The target was a bacterial DUF433 domain-containing protein.

Target sequence: MAVAEMVDIGAMIVSTPGTVGGKPRIDGTRLRVSDIALRWQAGNSPEDIVDRIFTHISLAQVHAALAFYLVNREAIDREILESELAYEEGAGESLRSGGGAPWLTDDVRVRMIGEHEARAALLRQRLG

Starting binder sequence: GYKAYLKKVRKRLRKYFGDDEEAIEKALAAIAEPPKKPGSPSLGARLYYAAAFDDDDDIDEYLTEDDLEKLEEAIQ

Predicted structure:
């Protein structure tokens, strides 16, 4: 009787130049390790992730991604923070240039700009 | 950059909300809201990270049906 071949969990996470910026991802998908880590950090269990959020991947793939994240936490966290900073700066600049919902009053627009700029300042401190 | 990110997000929102421009703008505003949990990135920051390194025009894998259902509840 043939026994099913065991799978190397190390092969479940790959980095491919030119695919999603060459970032570590779940093999066969465009979901990066960081996509899984961000959902997990937000309070979603591995089961929540596969059952409700990323329903096209397996629980084993989520756990492999989280293990990879924990081993490489410093580098992946820094990448996430750098992108978060770019987002906050872009969002604030967009509002200053007249972007945002057409019903924004001047008071609300100024408050939102201030919030984006405050978060960007904190992110810059964390990035050093 | 940020304009490209917004184009991708609007495209996804339009698939879900159709021609309801008010709902789309309310959803964009909700996406940009600061997180309730201190230290966590906003939904917008999380989506921006996903969009920044993926050349695909679609962000459907990153702004999921679960996300959209929660956004729809939030803007009603």
């Amino acid at each position: 009787m043939a026994v099913a071949e065991m799978v190397d969990i190390g092969a479940m996470i790959v980095s491919t130049p030119g695919t999603v910026g060459g970032k570590p991802r779940i093999d066969g998908t465009r979901l990066r390790v960081s996509d899984i880590a961000l959902r997990w950090q937000a309070g979603n269990s591995p089961e929540d992730i596969v059952d409700r959020i990323f329903t096209h991947i397996s629980l084993a793939q989520v756990h492999a991604a989280l293990a990879f994240y924990l081993v490489n936490r410093e580098a992946i966290d820094r990448e996430i923070l750098e992108s978060e900073l770019a987002y906050e700066e872009g969002a604030g600049e967009s509002l200053r240039s007249g972007g945002g919902a057409p019903w924004l009053t001047d008071d609300v627009r100024v408050r939102m700009i201030g919030e984006h700029e405050a978060r960007a300042a904190l992110l810059r401190q964390r990035l050093g | 950059g940020y304009k490209a990110y917004l184009k991708k997000v609007r495209k996804r929102l339009r698939k879900y909300f159709g021609d309801d421009e008010e709902a789309i703008e309310k959803a964009l505003a909700a996406i940009a809201e600061p997180p309730k949990k201190p230290g966590s990135p906003s939904l917008g920051a999380r989506l921006y990270y996903a969009a920044a390194f993926d050349d695909d025009d679609d962000i459907d894998e990153y702004l999921t049906e679960d996300d959209l259902e929660k956004l729809e509840e939030a803007i009603q």

All complexes were modelled, and every binding outcome drawn from them is a prediction rather than a measurement.

The first round made the swaps Tyr2→Glu/Glu22→Gln in the binder's first two helices. Tyr2 had lain across the target's Tyr87, Gly90, Ala91 and Ser94, and Glu22 against its Trp103. Predicted binding was sharply reduced. Glu2 reached only Ser94, and Gln22 made no lasting contact. A charged side chain probably covered this largely nonpolar patch less well than a ring, although neither swap was tested alone.

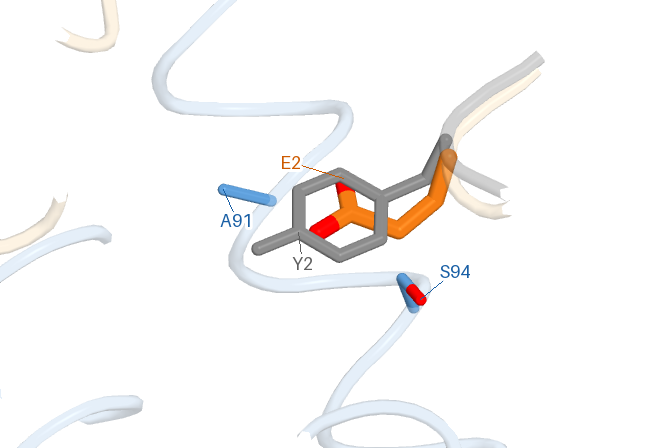
Tyr2→Glu near target Ala91 and Ser94, with the old binder overlaid on the new pose (old side chain gray, new orange, target blue). These views use one predicted model apiece and draw its polar contacts as dashes; a bond that most other predictions lack is treated as absent in the text.

Tyr49→Leu, in the third helix, replaced a residue that hydrogen-bonded to target Arg32, Ser34 and Glu79 and touched Ile80 and Ser83. Predicted binding was essentially unchanged, and the starting design remained the parent sequence. Leucine lost Glu79 and Ile80 but nestled against Arg32, Ser34 and Ser83, suggesting that the site did not require an aromatic ring.

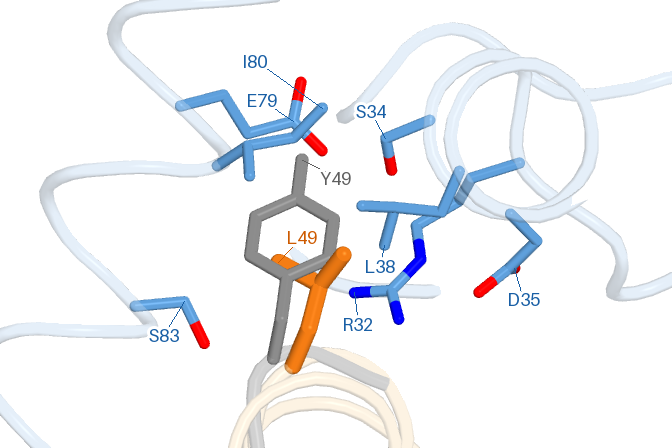
Tyr49→Leu among target Arg32, Ser34, Glu79, Ile80 and Ser83.

Tyr49→Lys/Phe53→Asp revisited that site along with Phe53, which had rested on target Lys23 and shared a backbone hydrogen bond with Gly21. Predicted binding improved, and both swaps entered the parent sequence. Lys49 retained most of the tyrosine's contacts and formed a salt bridge with target Glu79, while Asp53 paired with Lys23 and Arg32. Each also lay near target groups of its own charge, but together they plausibly complemented this mixed patch. Their separate contributions were unresolved.

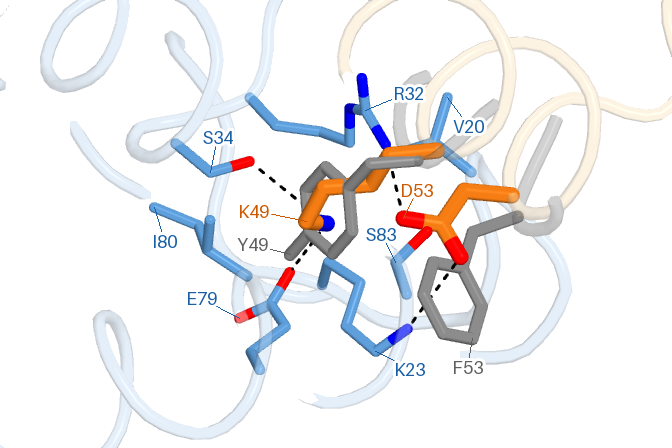
Tyr49→Lys/Phe53→Asp beside target Lys23, Arg32, Ser34 and Glu79.

In Ala50→Lys/Asp66→Glu, the alanine had only grazed target Arg32, whereas the aspartate, in the fourth helix, had formed a salt bridge with Arg52. The pair was expected to reduce affinity greatly. Glu66 scarcely reached Arg52, and Lys50 merely brushed Arg30. The lost bridge, or added positive charge in an arginine-rich region, could have been responsible.

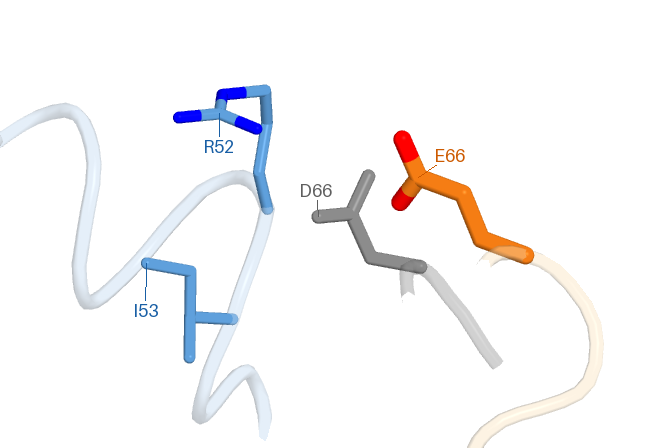
Asp66→Glu beside target Arg52 and Ile53.

Arg46→Glu/Tyr62→Leu followed. Binder Arg46, in the third helix, had touched target Leu38 near the similarly charged Arg39. The loop residue Tyr62 had contacted Leu31, Asp35 and Arg39 and hydrogen-bonded to the backbone of Arg30. Predicted binding was weaker. Glu46 still touched Leu38, but Leu62, lacking a hydroxyl, lost the bond to Arg30. Binder Lys49 also lost its bridge to Glu79, leaving several possible causes.

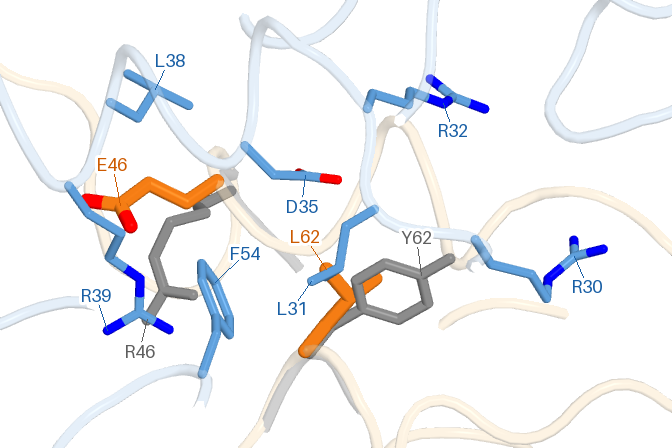
Arg46→Glu/Tyr62→Leu near target Arg30, Leu31, Asp35, Leu38 and Arg39.

Gly44→Ala/Asp54→Glu enlarged a helical glycine that skimmed target Tyr87 and a loop aspartate that touched Val20 and formed a salt bridge with Arg30. The model indicated reduced binding. Ala44 settled against Tyr87, but Glu54 disengaged from the target, and binder Asp55 took over the bridge. The shorter acid may have fitted the loop better, though its effect was not isolated.

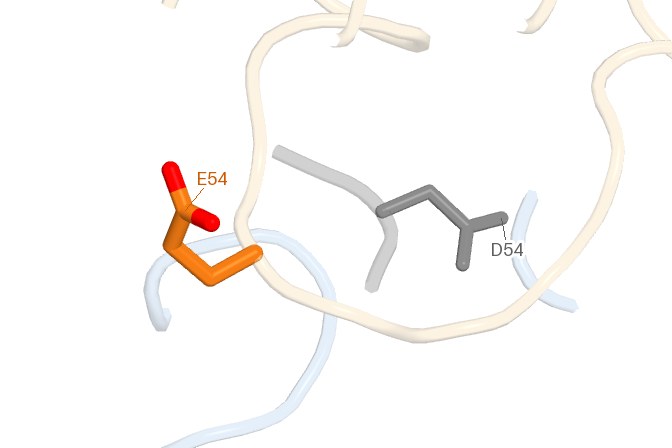
Asp54→Glu, with the old binder overlaid on the new pose and no target residue near enough to draw.

The single swap Glu61→Leu altered a loop residue that hydrogen-bonded to target His56. Predicted binding became much weaker. Leucine touched Arg30, Leu31 and His56, but the hydrogen bond disappeared, as did the backbone bond between binder Asp53 and target Gly21. New nonpolar contact apparently could not replace a carboxylate beside this basic surface.

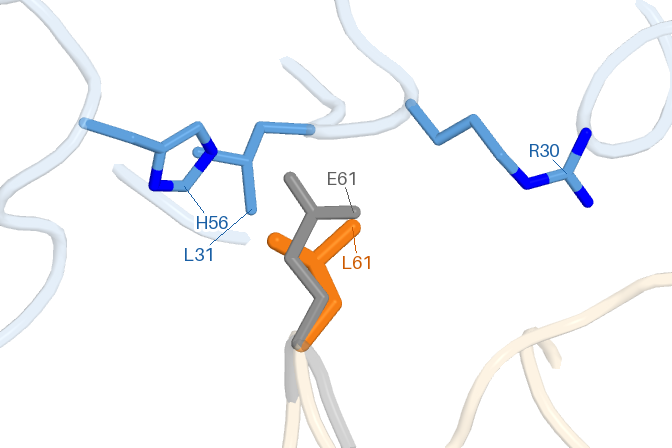
Glu61→Leu against target Arg30, Leu31 and His56.

Ala45→Ser/Asp53→Asn changed a third-helix alanine lying against target Glu84 and Tyr87 and neutralized the aspartate paired with Lys23 and Arg32. Predicted binding stayed about level, and the parent sequence was kept. Ser45 preserved the alanine's contacts, while Asn53 hydrogen-bonded to Arg32 and touched Val20. A neutral polar group thus seemed an adequate substitute for the charge.

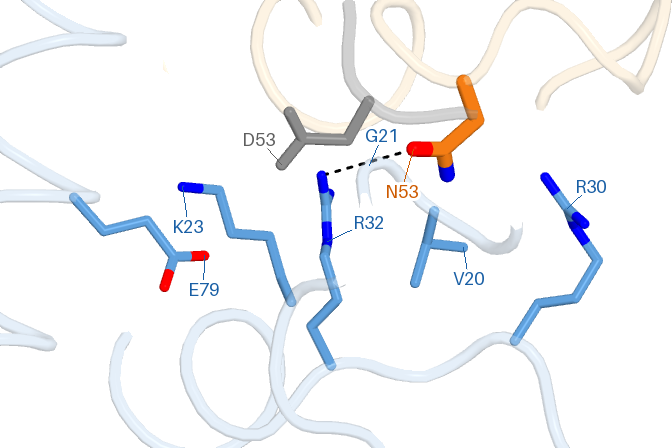
Asp53→Asn near target Val20, Gly21, Lys23 and Arg32.

Arg46→Asp reversed the charge of the binder residue that touched target Leu38 beside Arg39. This swap was expected to reduce affinity substantially. Asp46 formed a salt bridge with Arg39 but no longer reached Leu38, and binder Asp53 lost its bridge to Lys23. Arginine's length and shape probably contributed more than its proximity to another positive charge cost.

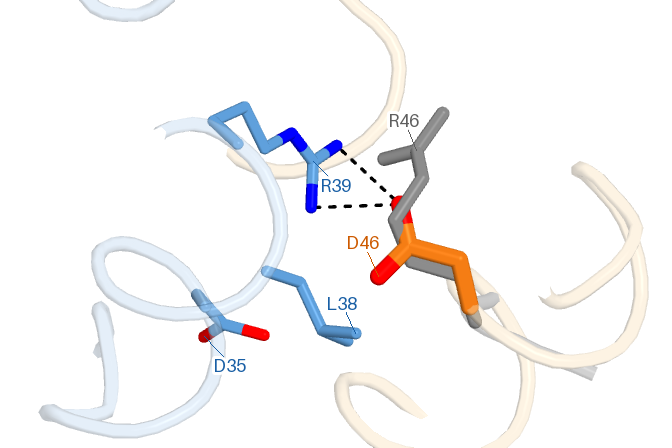
Arg46→Asp near target Asp35, Leu38 and Arg39.

Pro41→Val lay in the loop before the third helix, where proline touched target Leu38 and Glu84. Predicted binding was stronger, and Val41 joined the parent sequence. Valine met the same residues, while binder Arg46 came to rest against target Arg39. So small a change in contacts explained little, although a branched side chain or a less constrained backbone may have fitted better.

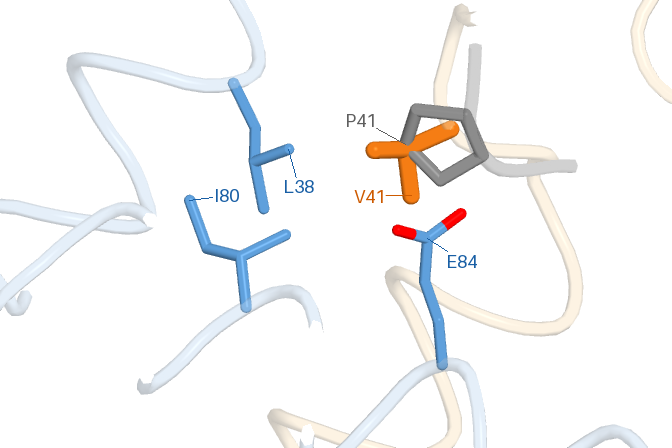
Pro41→Val beside target Leu38, Ile80 and Glu84.

Tyr5→Asn replaced a first-helix ring that leaned on target Tyr87. Predicted binding fell steeply. Asn5 made no persistent contact, and farther away binder Asp53 lost its bridge to target Arg32. The small amide was probably unable to reproduce the aromatic contact that helped seat this helix.

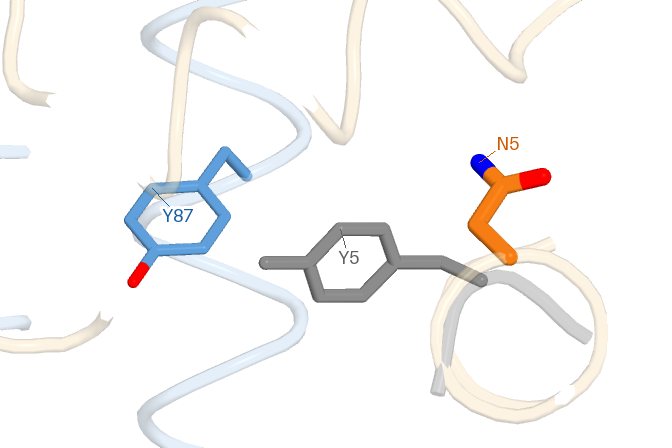
Tyr5→Asn near target Tyr87.

Ala45→Val/Asp53→Glu enlarged both the residue facing target Glu84 and Tyr87 and the acid facing Lys23 and Arg32. With predicted binding little changed, neither was adopted. Val45 kept the same partners, and Glu53 retained the bridge to Arg32 while touching Lys23 without a salt bridge. Both sites appeared to have some spare room.

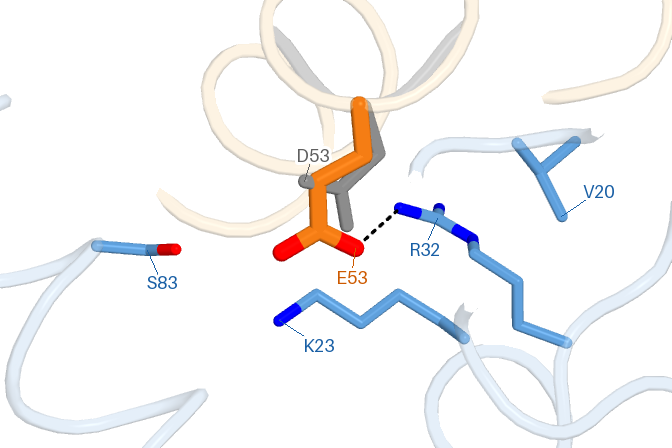
Asp53→Glu near target Val20, Lys23, Arg32 and Ser83.

Lys26→Thr/Ala50→Gln involved two marginal contacts, from the second helix to target Trp103 and from the third to Arg32. Predicted binding was markedly reduced. Thr26 remained peripheral, whereas Gln50 touched Asp35 and gained a backbone hydrogen bond to Arg32. The contacts offered no clear explanation. Crowding at position 50 would fit the earlier lysine result, but threonine could also have destabilized its helix.

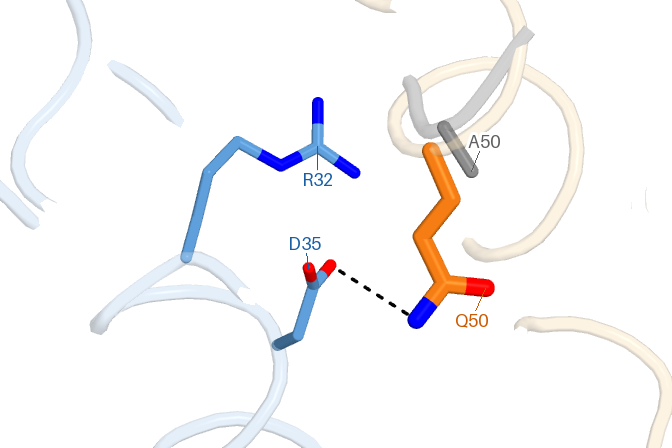
Ala50→Gln beside target Arg32 and Asp35.

Ala45→Ser/Asp53→Glu returned to the alanine against target Glu84 and Tyr87 and the aspartate between Lys23 and Arg32. The prediction showed no appreciable change in binding, and the parent sequence stood. Ser45 kept both contacts and Glu53 again paired with Arg32, reinforcing the impression that these positions tolerated modest variation.

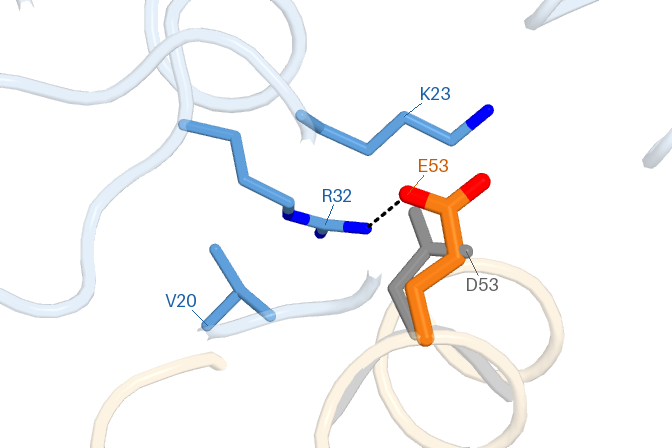
Asp53→Glu near target Val20, Lys23 and Arg32.

Ala29→Gly removed a second-helix methyl group at the edge of target Trp103. Predicted binding was comparable, so the alanine stayed. Gly29 had no consistent partner, while binder Glu22 made contact with Trp103. The methyl group had probably contributed little.

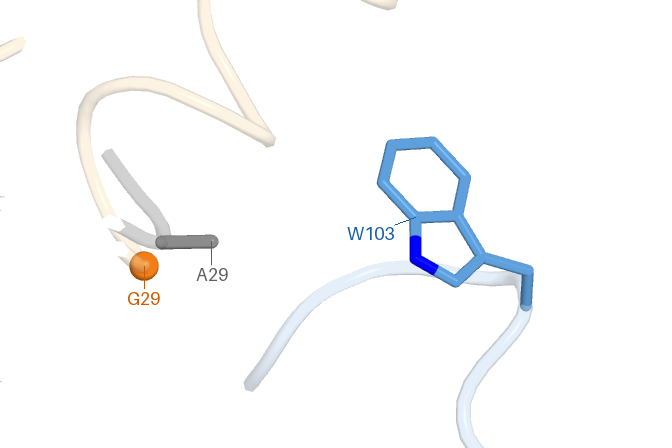
Ala29→Gly near target Trp103.

Tyr5→His/Glu61→Asp altered the ring against target Tyr87 and the loop glutamate, which now rested on Leu31. A large loss of affinity was predicted. His5 did not hold contact with the target, and Asp61 only skirted Leu31 and Phe54. Both replacements may have been too short, and the asparagine result suggested that losing Tyr5 could have sufficed.

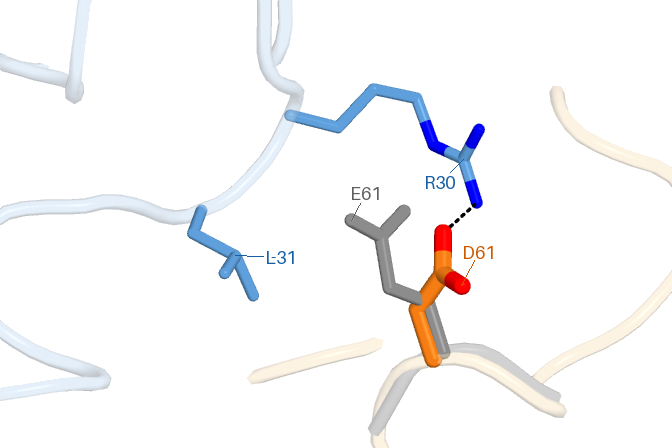
Glu61→Asp near target Arg30 and Leu31.

Arg46→Lys/Glu61→Lys exchanged binder residues that touched target Leu38 and Arg39, and Leu31, respectively. Predicted binding was far weaker. Lys46 kept Leu38 but lost Arg39, and Lys61 lay against the positively charged Arg30. Repulsion there was a plausible cause, as was loss of arginine's broad guanidinium group, but the two could not be separated.

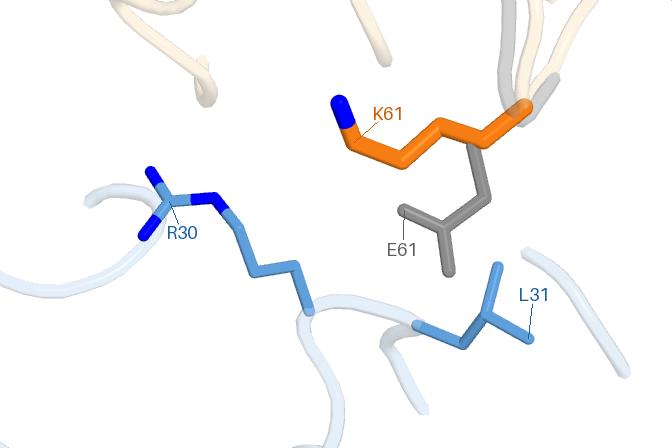
Glu61→Lys beside target Arg30 and Leu31.

The best design overall carried Pro41→Val/Tyr49→Lys/Phe53→Asp. Its predicted binding was much stronger than that of the starting design, and its interface was modelled with confidence.

Final binder sequence: GYKAYLKKVRKRLRKYFGDDEEAIEKALAAIAEPPKKPGSVSLGARLYKAAADDDDDDIDEYLTEDDLEKLEEAIQ

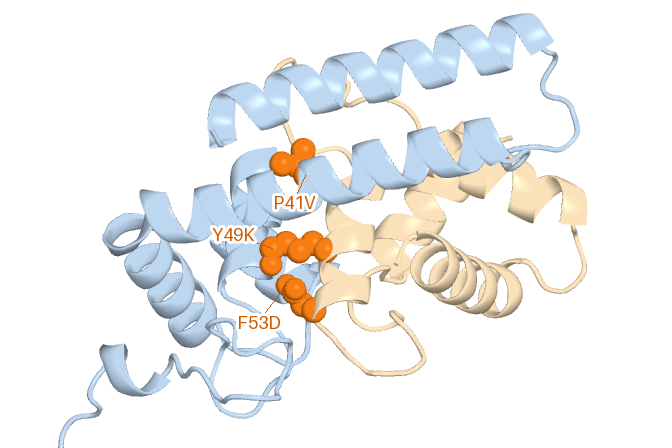
The final complex, with the target pale blue, the binder pale orange and side chains differing from the start as orange spheres.

Taken together, the predictions favored a binder that covered the target helix around Tyr87 with aromatic side chains, most clearly Tyr5 and probably Tyr2, with Tyr48 an untested neighbor. At target Leu38, they favored valine over proline at binder position 41 and arginine at 46, despite the nearby Arg39. Across the charged patch, they favored binder Lys49 facing Glu79 together with Asp53 facing Lys23 and Arg32. Position 53 also accepted asparagine or glutamate, and position 45 serine or valine, in the combinations tried.

Along the target's basic surface, the predictions supported keeping Glu61 and, on evidence from paired swaps only, Asp54 and Tyr62 at Arg30 and Asp66 at Arg52. They argued against shortening Tyr5 or Arg46, making position 61 hydrophobic and, more tentatively, enlarging Ala50 or lengthening Asp54 or Asp66. A new salt bridge or extra contact did not by itself improve predicted binding when existing interactions were lost.